# Reading the interface of a minibinder for a bacterial RNA methyltransferase

The starting design is a helical minibinder of 68 residues, modelled with its first and third helices lying against a bacterial RNA methyltransferase.

Target sequence: MAYNEHLAGKVEALLREKPGFTMKKMFGGVGFLLHGNMACGVLSNDLIVRVGPQNYEKYLTLPEAREFDTSGRPMKGWVMVSFEGENKKPDLEIWVQRSAEFALGLPPKCSR

Starting binder sequence: DEFEELAYAFFQRLMKAIAAGNVRRFRSELRKFRRILEKYRKKGNKEAVEIIEDAIDFAEDFYEAAQQ

A model of the two together, with the target as the first chain:
């Protein structure tokens, strides 16, 4: 088990009624798409959030957000939000909503 | 389990090429990954096909986002 299935279930519940919702597994995680455009994903205890290049630097100033870095270089337009911690957890609904707003602003793709 | 490790290695190389802005490397690795996908299709391994297809879709989504 490589991702928090409880967290992923909460994300699914927040997104499943949105237009074009699909889910796809990714290595040790899961991605959530709207009209074929990835909005967010869950990897381990982290939410990977597509916020886009215009909001990227703004959201990185938030204490719960950090760079999404899979290769030694950050992916511009994406942030990671950790839901592992002893203190007050980030607001999952707000971060999922931000990802959905960005993804729904993109041209729809083939859902396959 | 071995196909998952192979697919992960390809996915990570695709993500590395995207982060570096290396379009030639991305396309080269993607062609190799698609040949692996066809290999598993011919074997009838539905689980491997689904995993690899999804990985390719994600990599292409990240690639398109990087072009913005």
């Amino acid at each position: 088990m490589a991702y928090n299935e409880h967290l992923a279930g909460k994300v699914e519940a927040l997104l499943r009624e949105k237009p074009g919702f699909t889910m796809k597994k990714m290595f040790g995680g899961v991605g959530f798409l709207l009209h074929g455009n990835m909005a967010c994903g869950v990897l381990s205890n982290d939410l990977i959030v597509r916020v886009g290049p215009q909001n990227y630097e703004k959201y990185l100033t938030l204490p719960e957000a950090r760079e999404f870095d899979t290769s030694g270089r950050p992916m511009k337009g994406w942030v990671m939000v950790s839901f592992e911690g002893e203190n007050k957890k980030p607001d999952l609904e707000i971060w999922v909503q931000r990802s959905a707003e960005f993804a729904l602003g993109l041209p729809p793709k083939c859902s396959r | 389990d071995e196909f998952e490790e192979l697919a992960y290695a390809f996915f990570q190389r695709l993500m590395k090429a995207i982060a570096a802005g290396n379009v030639r490397r991305f396309r080269s690795e993607l062609r190799k990954f698609r040949r692996i996908l066809e290999k598993y299709r011919k074997k009838g391994n539905k689980e491997a096909v689904e995993i690899i297809e999804d990985a390719i879709d994600f990599a292409e989504d990240f690639y398109e986002a990087a072009q913005q």

The binder's A7, Y8, F11, I51 and A55 gather around F27, an aromatic residue on a target loop. On helix 3, binder F58 rests against the target's K24, M26, G31 and M38, while binder F62 meets M38, F68, M75 and W78. Binder D57 forms a salt bridge with target K24, and D61 and E64 pair with target K109. Back on helix 1, K16 and I18 touch the target's S71 and M75, respectively.

None of these binders has been made or assayed, so every structure and binding effect here is a prediction. All mutations are in the binder, and each design is compared with the working design, the best one up to that point.

## Design 1: A19K + D57L

What happens with lysine at position 19 of helix 1 and leucine at position 57 of helix 3?

Result: Predicted affinity is lower, and the starting design stays. Binder A19 originally grazes the target's S71, R73 and M75, and D57 pairs with target K24. The mutant cannot be placed reliably, so its contacts are unknown. Lysine near R73 could be repelled, and leucine cannot keep a salt bridge, but either mutation might be responsible.

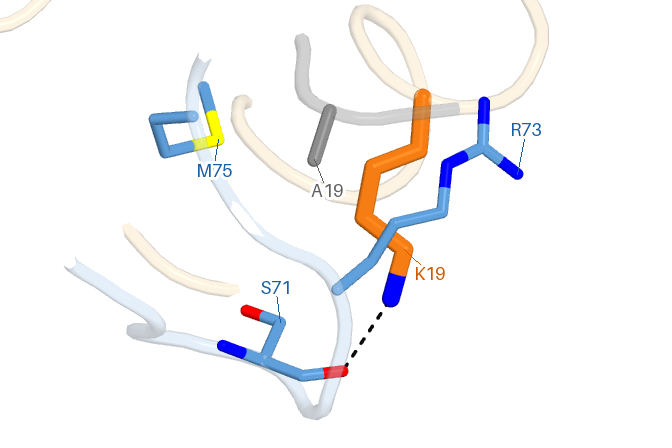
A19K is shown with target S71, R73 and M75, with the old side chain gray, the new one orange and target residues blue. Only one of the repeated predictions is pictured each time, with dashes for its possible hydrogen bonds; the text follows the consensus of the predictions, so the two can differ.

## Design 2: A19Y

How does tyrosine at position 19 fare?

Result: This mutation is expected to hurt and is not kept. Again the model gives no dependable arrangement of the complex. Alanine sits close to the target loop carrying S71, R73 and M75, so a large ring may lack room there.

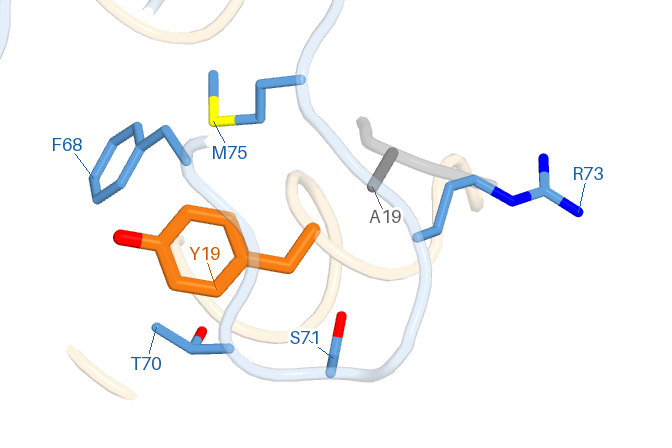
A19Y is shown with target F68, T70, S71, R73 and M75.

## Design 3: Y8L + M15R

What follows from putting leucine at 8 and arginine at 15, both on helix 1?

Result: Computed binding goes down, and the pair is dropped. Before the change, binder Y8 lies against target F27, and M15 brushes the target's F68, T70 and M75. The mutant's placement is too uncertain to read. A charge may suit the largely nonpolar surroundings of position 15 poorly, though the two mutations are not separated here.

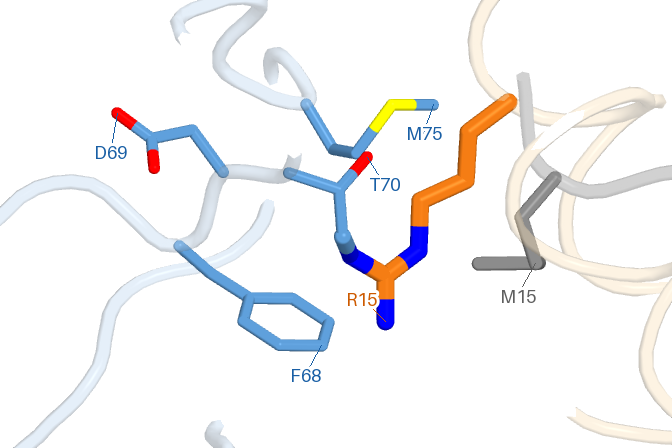
M15R is shown with target F68, D69, T70 and M75.

## Design 4: D54N + F58L

What is the effect of asparagine at 54 together with leucine at 58, a turn apart on helix 3?

Result: Predicted affinity is about the same, so the starting design remains. Binder D54 only skims target K24 and K25, whereas N54 settles against M26. L58 keeps the phenylalanine's contacts with target M26 and M38 but gives up K24 and G31. Elsewhere, binder M15 gains contact with target M75, and A19 with R73.

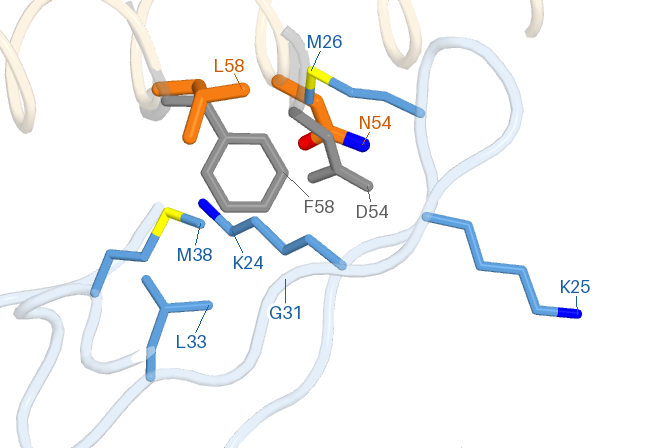
F58L and D54N are shown with target K24, K25, M26, G31, L33 and M38.

## Design 5: F58L

What does leucine at 58 do alone?

Result: Predicted affinity is much higher, and this becomes the working design. Of the target residues that F58 touched, L58 holds only M26, and binder I51 leaves target F27. Helix 1, however, engages further: Q12 hydrogen-bonds to the backbone of target T70, M15 meets M75, and A19 meets R73.

The smaller side chain may let the whole binder seat better. Comparison with design 4 also suggests that D54N cancels the benefit, perhaps by removing a negative charge near the target's lysines.

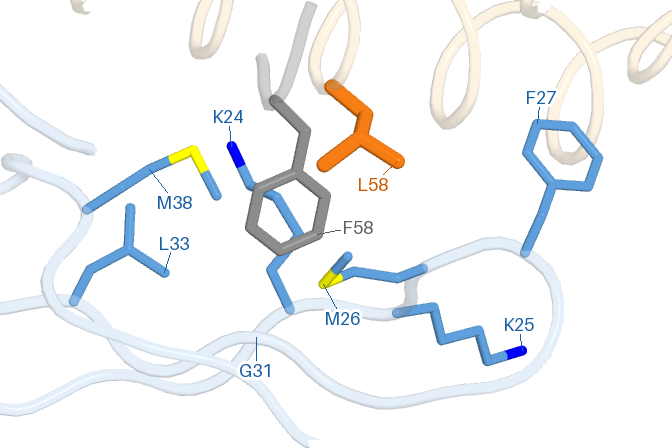
F58L is shown with target K24, K25, M26, F27, G31, L33 and M38.

## Design 6: A19G

How does the working design respond to glycine at 19?

Result: Computed binding goes down sharply, and alanine stays. Binder A19 rests on target R73, while glycine only grazes S71 and R73. The binder also loses the hydrogen bond from Q12 to T70, the contact of A20 with R73 and a salt bridge from D61 to K24. New helix 3 contacts with target M26, M38 and W78 do not compensate. The methyl group may help seat helix 1, and glycine also tends to destabilize helices.

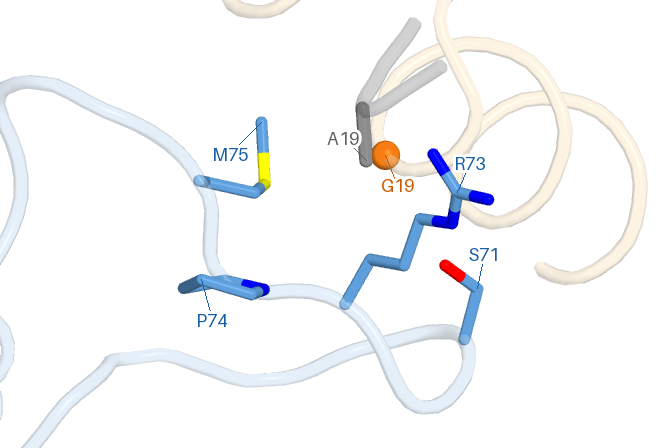
A19G is shown with target S71, R73, P74 and M75.

## Design 7: A19E + D57L

What comes of pairing glutamate at 19 with leucine at 57?

Result: The pair is expected to hurt considerably and is discarded. Binder E19 keeps alanine's contact with target R73, adds M75, and hydrogen-bonds to T70 and S71. Yet the binder's Q12 and M15 lose target T70, and A20 loses R73. L57 trades the salt bridge with target K24 for contact with R112, while binder D54 takes over K24. The glutamate may gain its bonds at the expense of its neighbours' fit, although D57L could share the blame.

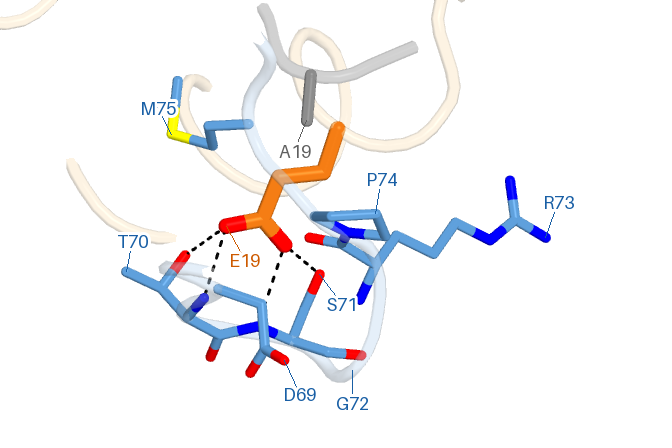
A19E is shown with target D69, T70, S71, G72, R73, P74 and M75.

## Design 8: A7L + F11H

What happens when leucine at 7 and histidine at 11 face target F27?

Result: Predicted affinity is far lower, so neither is carried forward. Binder L7 makes less contact with F27 than alanine did, while H11 still touches the ring. Binder D57 and L58 move against target K24, but M15 loses M75, A55 loses F27, and D61 loses M38. Crowding at 7, added polarity at 11, or both could disturb the nonpolar cradle around F27.

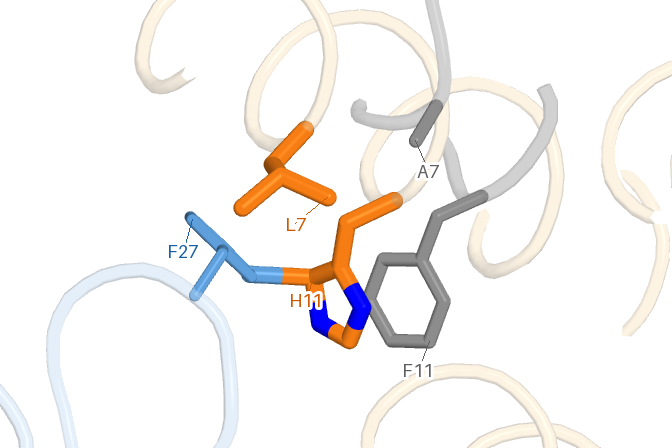
F11H and A7L are shown with target F27.

## Design 9: D57L

How does leucine at 57 fare by itself?

Result: Computed binding goes down, and aspartate stays. The salt bridge to target K24 disappears, leaving L57 with only a glancing touch on target R112. With no other contact changes, the lost charge pairing is the likely cost. The steeper fall in design 7 suggests that A19E adds a penalty of its own.

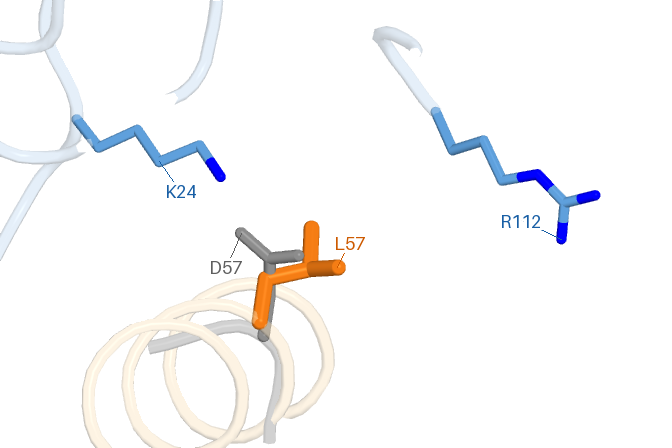
D57L is shown with target K24 and R112.

## Design 10: E4Y + A65D

What do tyrosine early in helix 1 and aspartate late in helix 3 do together?

Result: The pair is expected to help greatly and joins F58L in the working design. Binder E4 hardly reached target F27, but Y4 lies against it and hydrogen-bonds to its backbone. Binder A65 only brushed target R50 and W78, whereas D65 forms a salt bridge with R50, hydrogen-bonds to W78 and touches P53 and F102.

The binder shifts as well. Its A19 reaches target M75 and D54 pairs with K24, while Q12 and M15 release T70 and D57 releases K24. Both new side chains suit their partners chemically, but neither is tried alone, so the credit belongs to the pair.

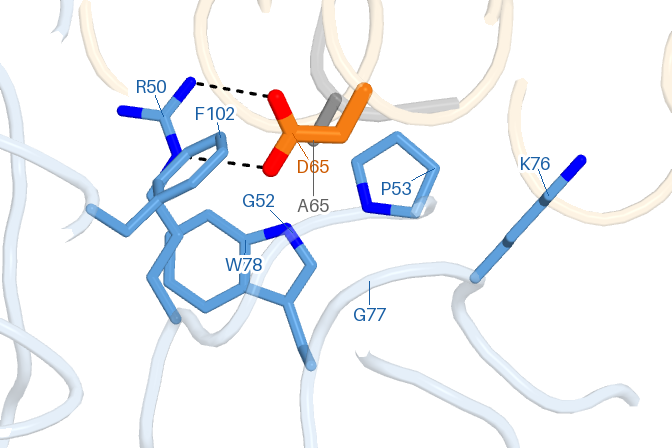
A65D is shown with target R50, G52, P53, K76, G77, W78 and F102, with the old binder overlaid on the new pose.

## Design 11: Y8L

What is the effect of leucine at 8 in this setting?

Result: Predicted affinity is essentially unchanged, and the working design keeps Y8. Leucine touches target F27 as tyrosine did, so an aromatic ring seems optional here. Binder Y4 loses its hydrogen bond to the F27 backbone at no evident cost.

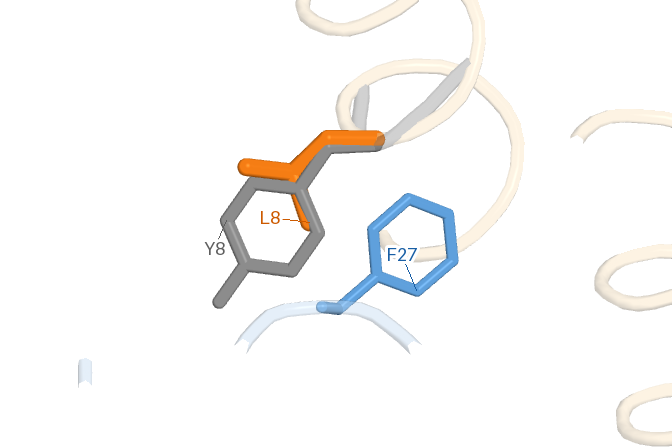
Y8L is shown with target F27.

## Design 12: A19G

How does glycine at 19 fare with Y4 and D65 present?

Result: Computed binding holds about level, and the mutation is not adopted. Alanine's contacts with target R73 and M75 become faint, binder A20 loses R73, and D54 loses its salt bridge with target R112. The same mutation was very costly in design 6. Perhaps the shifted binder, with its added anchors, depends less on this spot.

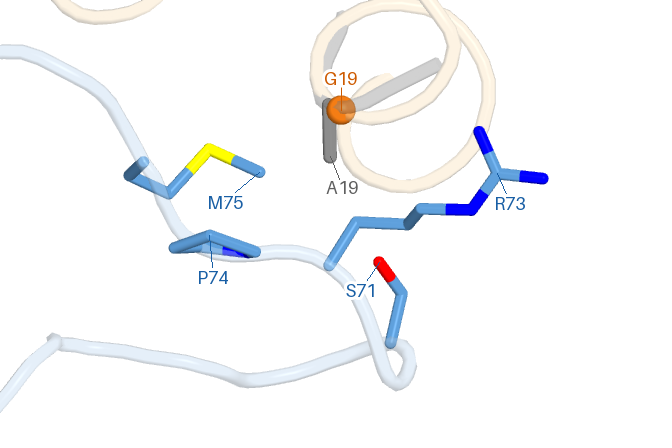
A19G is shown with target S71, R73, P74 and M75.

## Design 13: Y8M + F62V

What follows from methionine at 8 and valine at 62?

Result: Predicted affinity is lower, and the working design stands. Binder M8 still meets target F27. V62 retains target M75 and W78 but cannot reach F68 as phenylalanine did. Binder Y4 also loses F27 altogether, and M15 loses M75. Since position 8 tolerates leucine, the shortened side chain at 62 is a plausible cause, but Y8M is not ruled out.

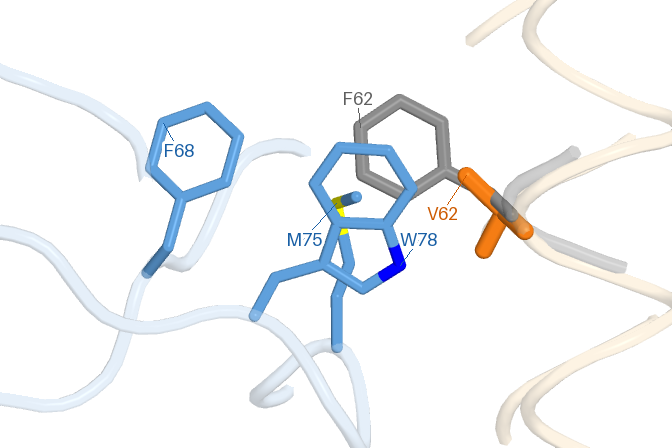
F62V is shown with target F68, M75 and W78.

## Design 14: A7Q + A66E

What happens with glutamine at 7 on helix 1 and glutamate at 66 on helix 3?

Result: Computed binding goes down steeply, and both are rejected. Binder Q7 keeps alanine's contact with target F27 and adds a hydrogen bond to its backbone. Where A66 just skimmed target K76, E66 bonds to that residue's backbone and forms a salt bridge with R73. Binder L58 also gains F27, but Y4 loses it entirely, and M15 loses M75. Glutamine may displace Y4, though the contacts do not clearly explain so large a drop.

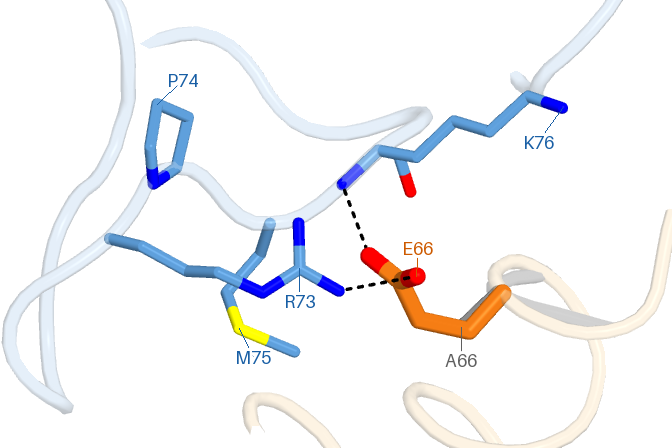
A66E is shown with target R73, P74, M75 and K76.

## Design 15: Q12M

What does methionine do at position 12 of helix 1?

Result: The mutation is expected neither to help nor to hurt, so Q12 stays. In the working design, this glutamine has no consistent partner. Methionine only grazes target T70, while binder A19 loses target M75. Position 12 now appears peripheral.

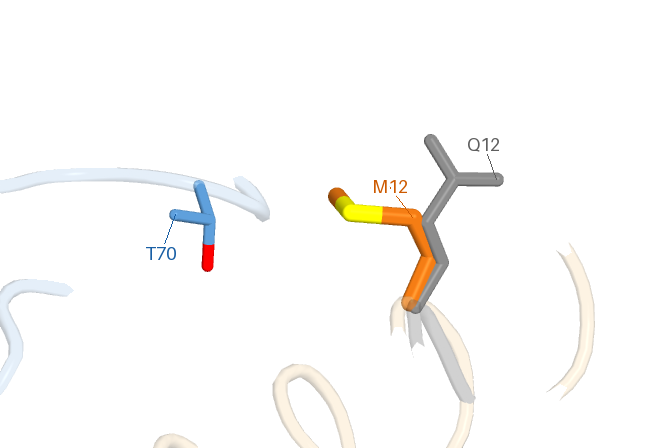
Q12M is shown with target T70.

## Design 16: Y8L + I51L

How do leucines at 8 on helix 1 and 51 on helix 3 fare together?

Result: Predicted affinity stays about where it was, and the pair is not kept. Binder L8 maintains contact with target F27, and L51 reaches that ring where I51 had no lasting contact. Y4 again loses its hydrogen bond to the F27 backbone. As this matches the outcome of Y8L alone, the extra contact seems to add little.

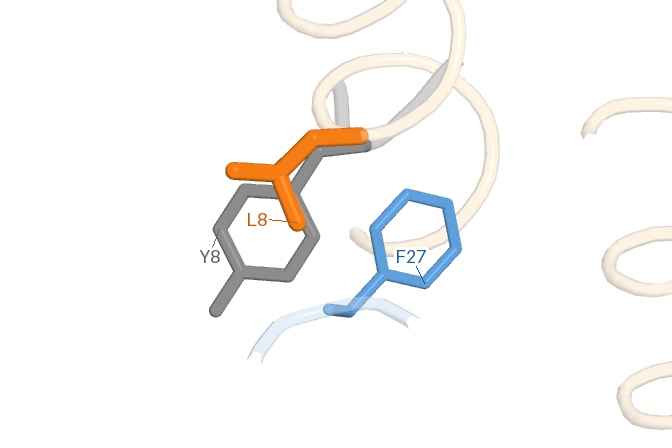
Y8L is shown with target F27.

## The overall best design

Design 10, carrying E4Y + F58L + A65D, is the best overall. Its predicted affinity is far higher than the starting design's, and its interface is modelled with confidence.

Final binder sequence: DEFYELAYAFFQRLMKAIAAGNVRRFRSELRKFRRILEKYRKKGNKEAVEIIEDAIDLAEDFYEDAQQ

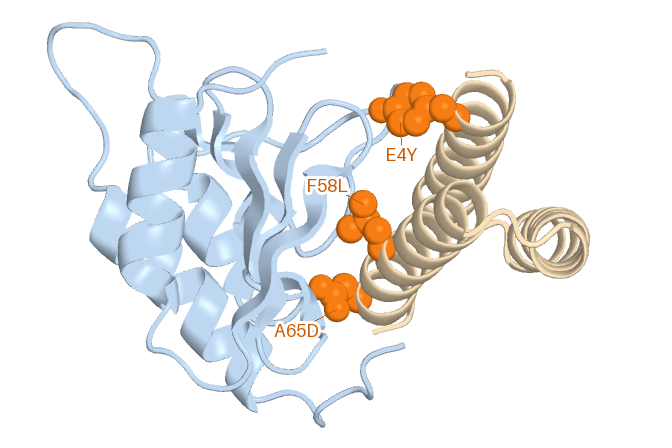
The final complex is shown with the target pale blue, the binder pale orange and the side chains that differ from the start as orange spheres.

## What this target wants from a binder

The predictions favor a nonpolar cradle for target F27, built from binder Y4, A7, Y8, F11 and A55. Leucine also serves at 8, but both pairs that enlarge A7 fare badly. Against target M26 and M38, leucine is preferred to phenylalanine at 58. Phenylalanine at 62 spans target F68, M75 and W78, while binder M15, I18 and A19 also meet M75. Alanine is the safest choice at 19, where every larger residue tried belongs to a design with lower predicted affinity.

Along helix 3, the predictions favor acidic side chains facing the target's basic ones. Binder D54 pairs with K24 and R112, E53 and D57 with R112, D61 and E64 with R50 and K109, and D65 with R50.

The modelled results argue against neutralizing 54 or 57 and, less directly because these mutations come in pairs, against histidine at 11, arginine at 15 or valine at 62. They also warn against adding polar bonds at the expense of the existing fit around target F27 and the loop from T70 to M75.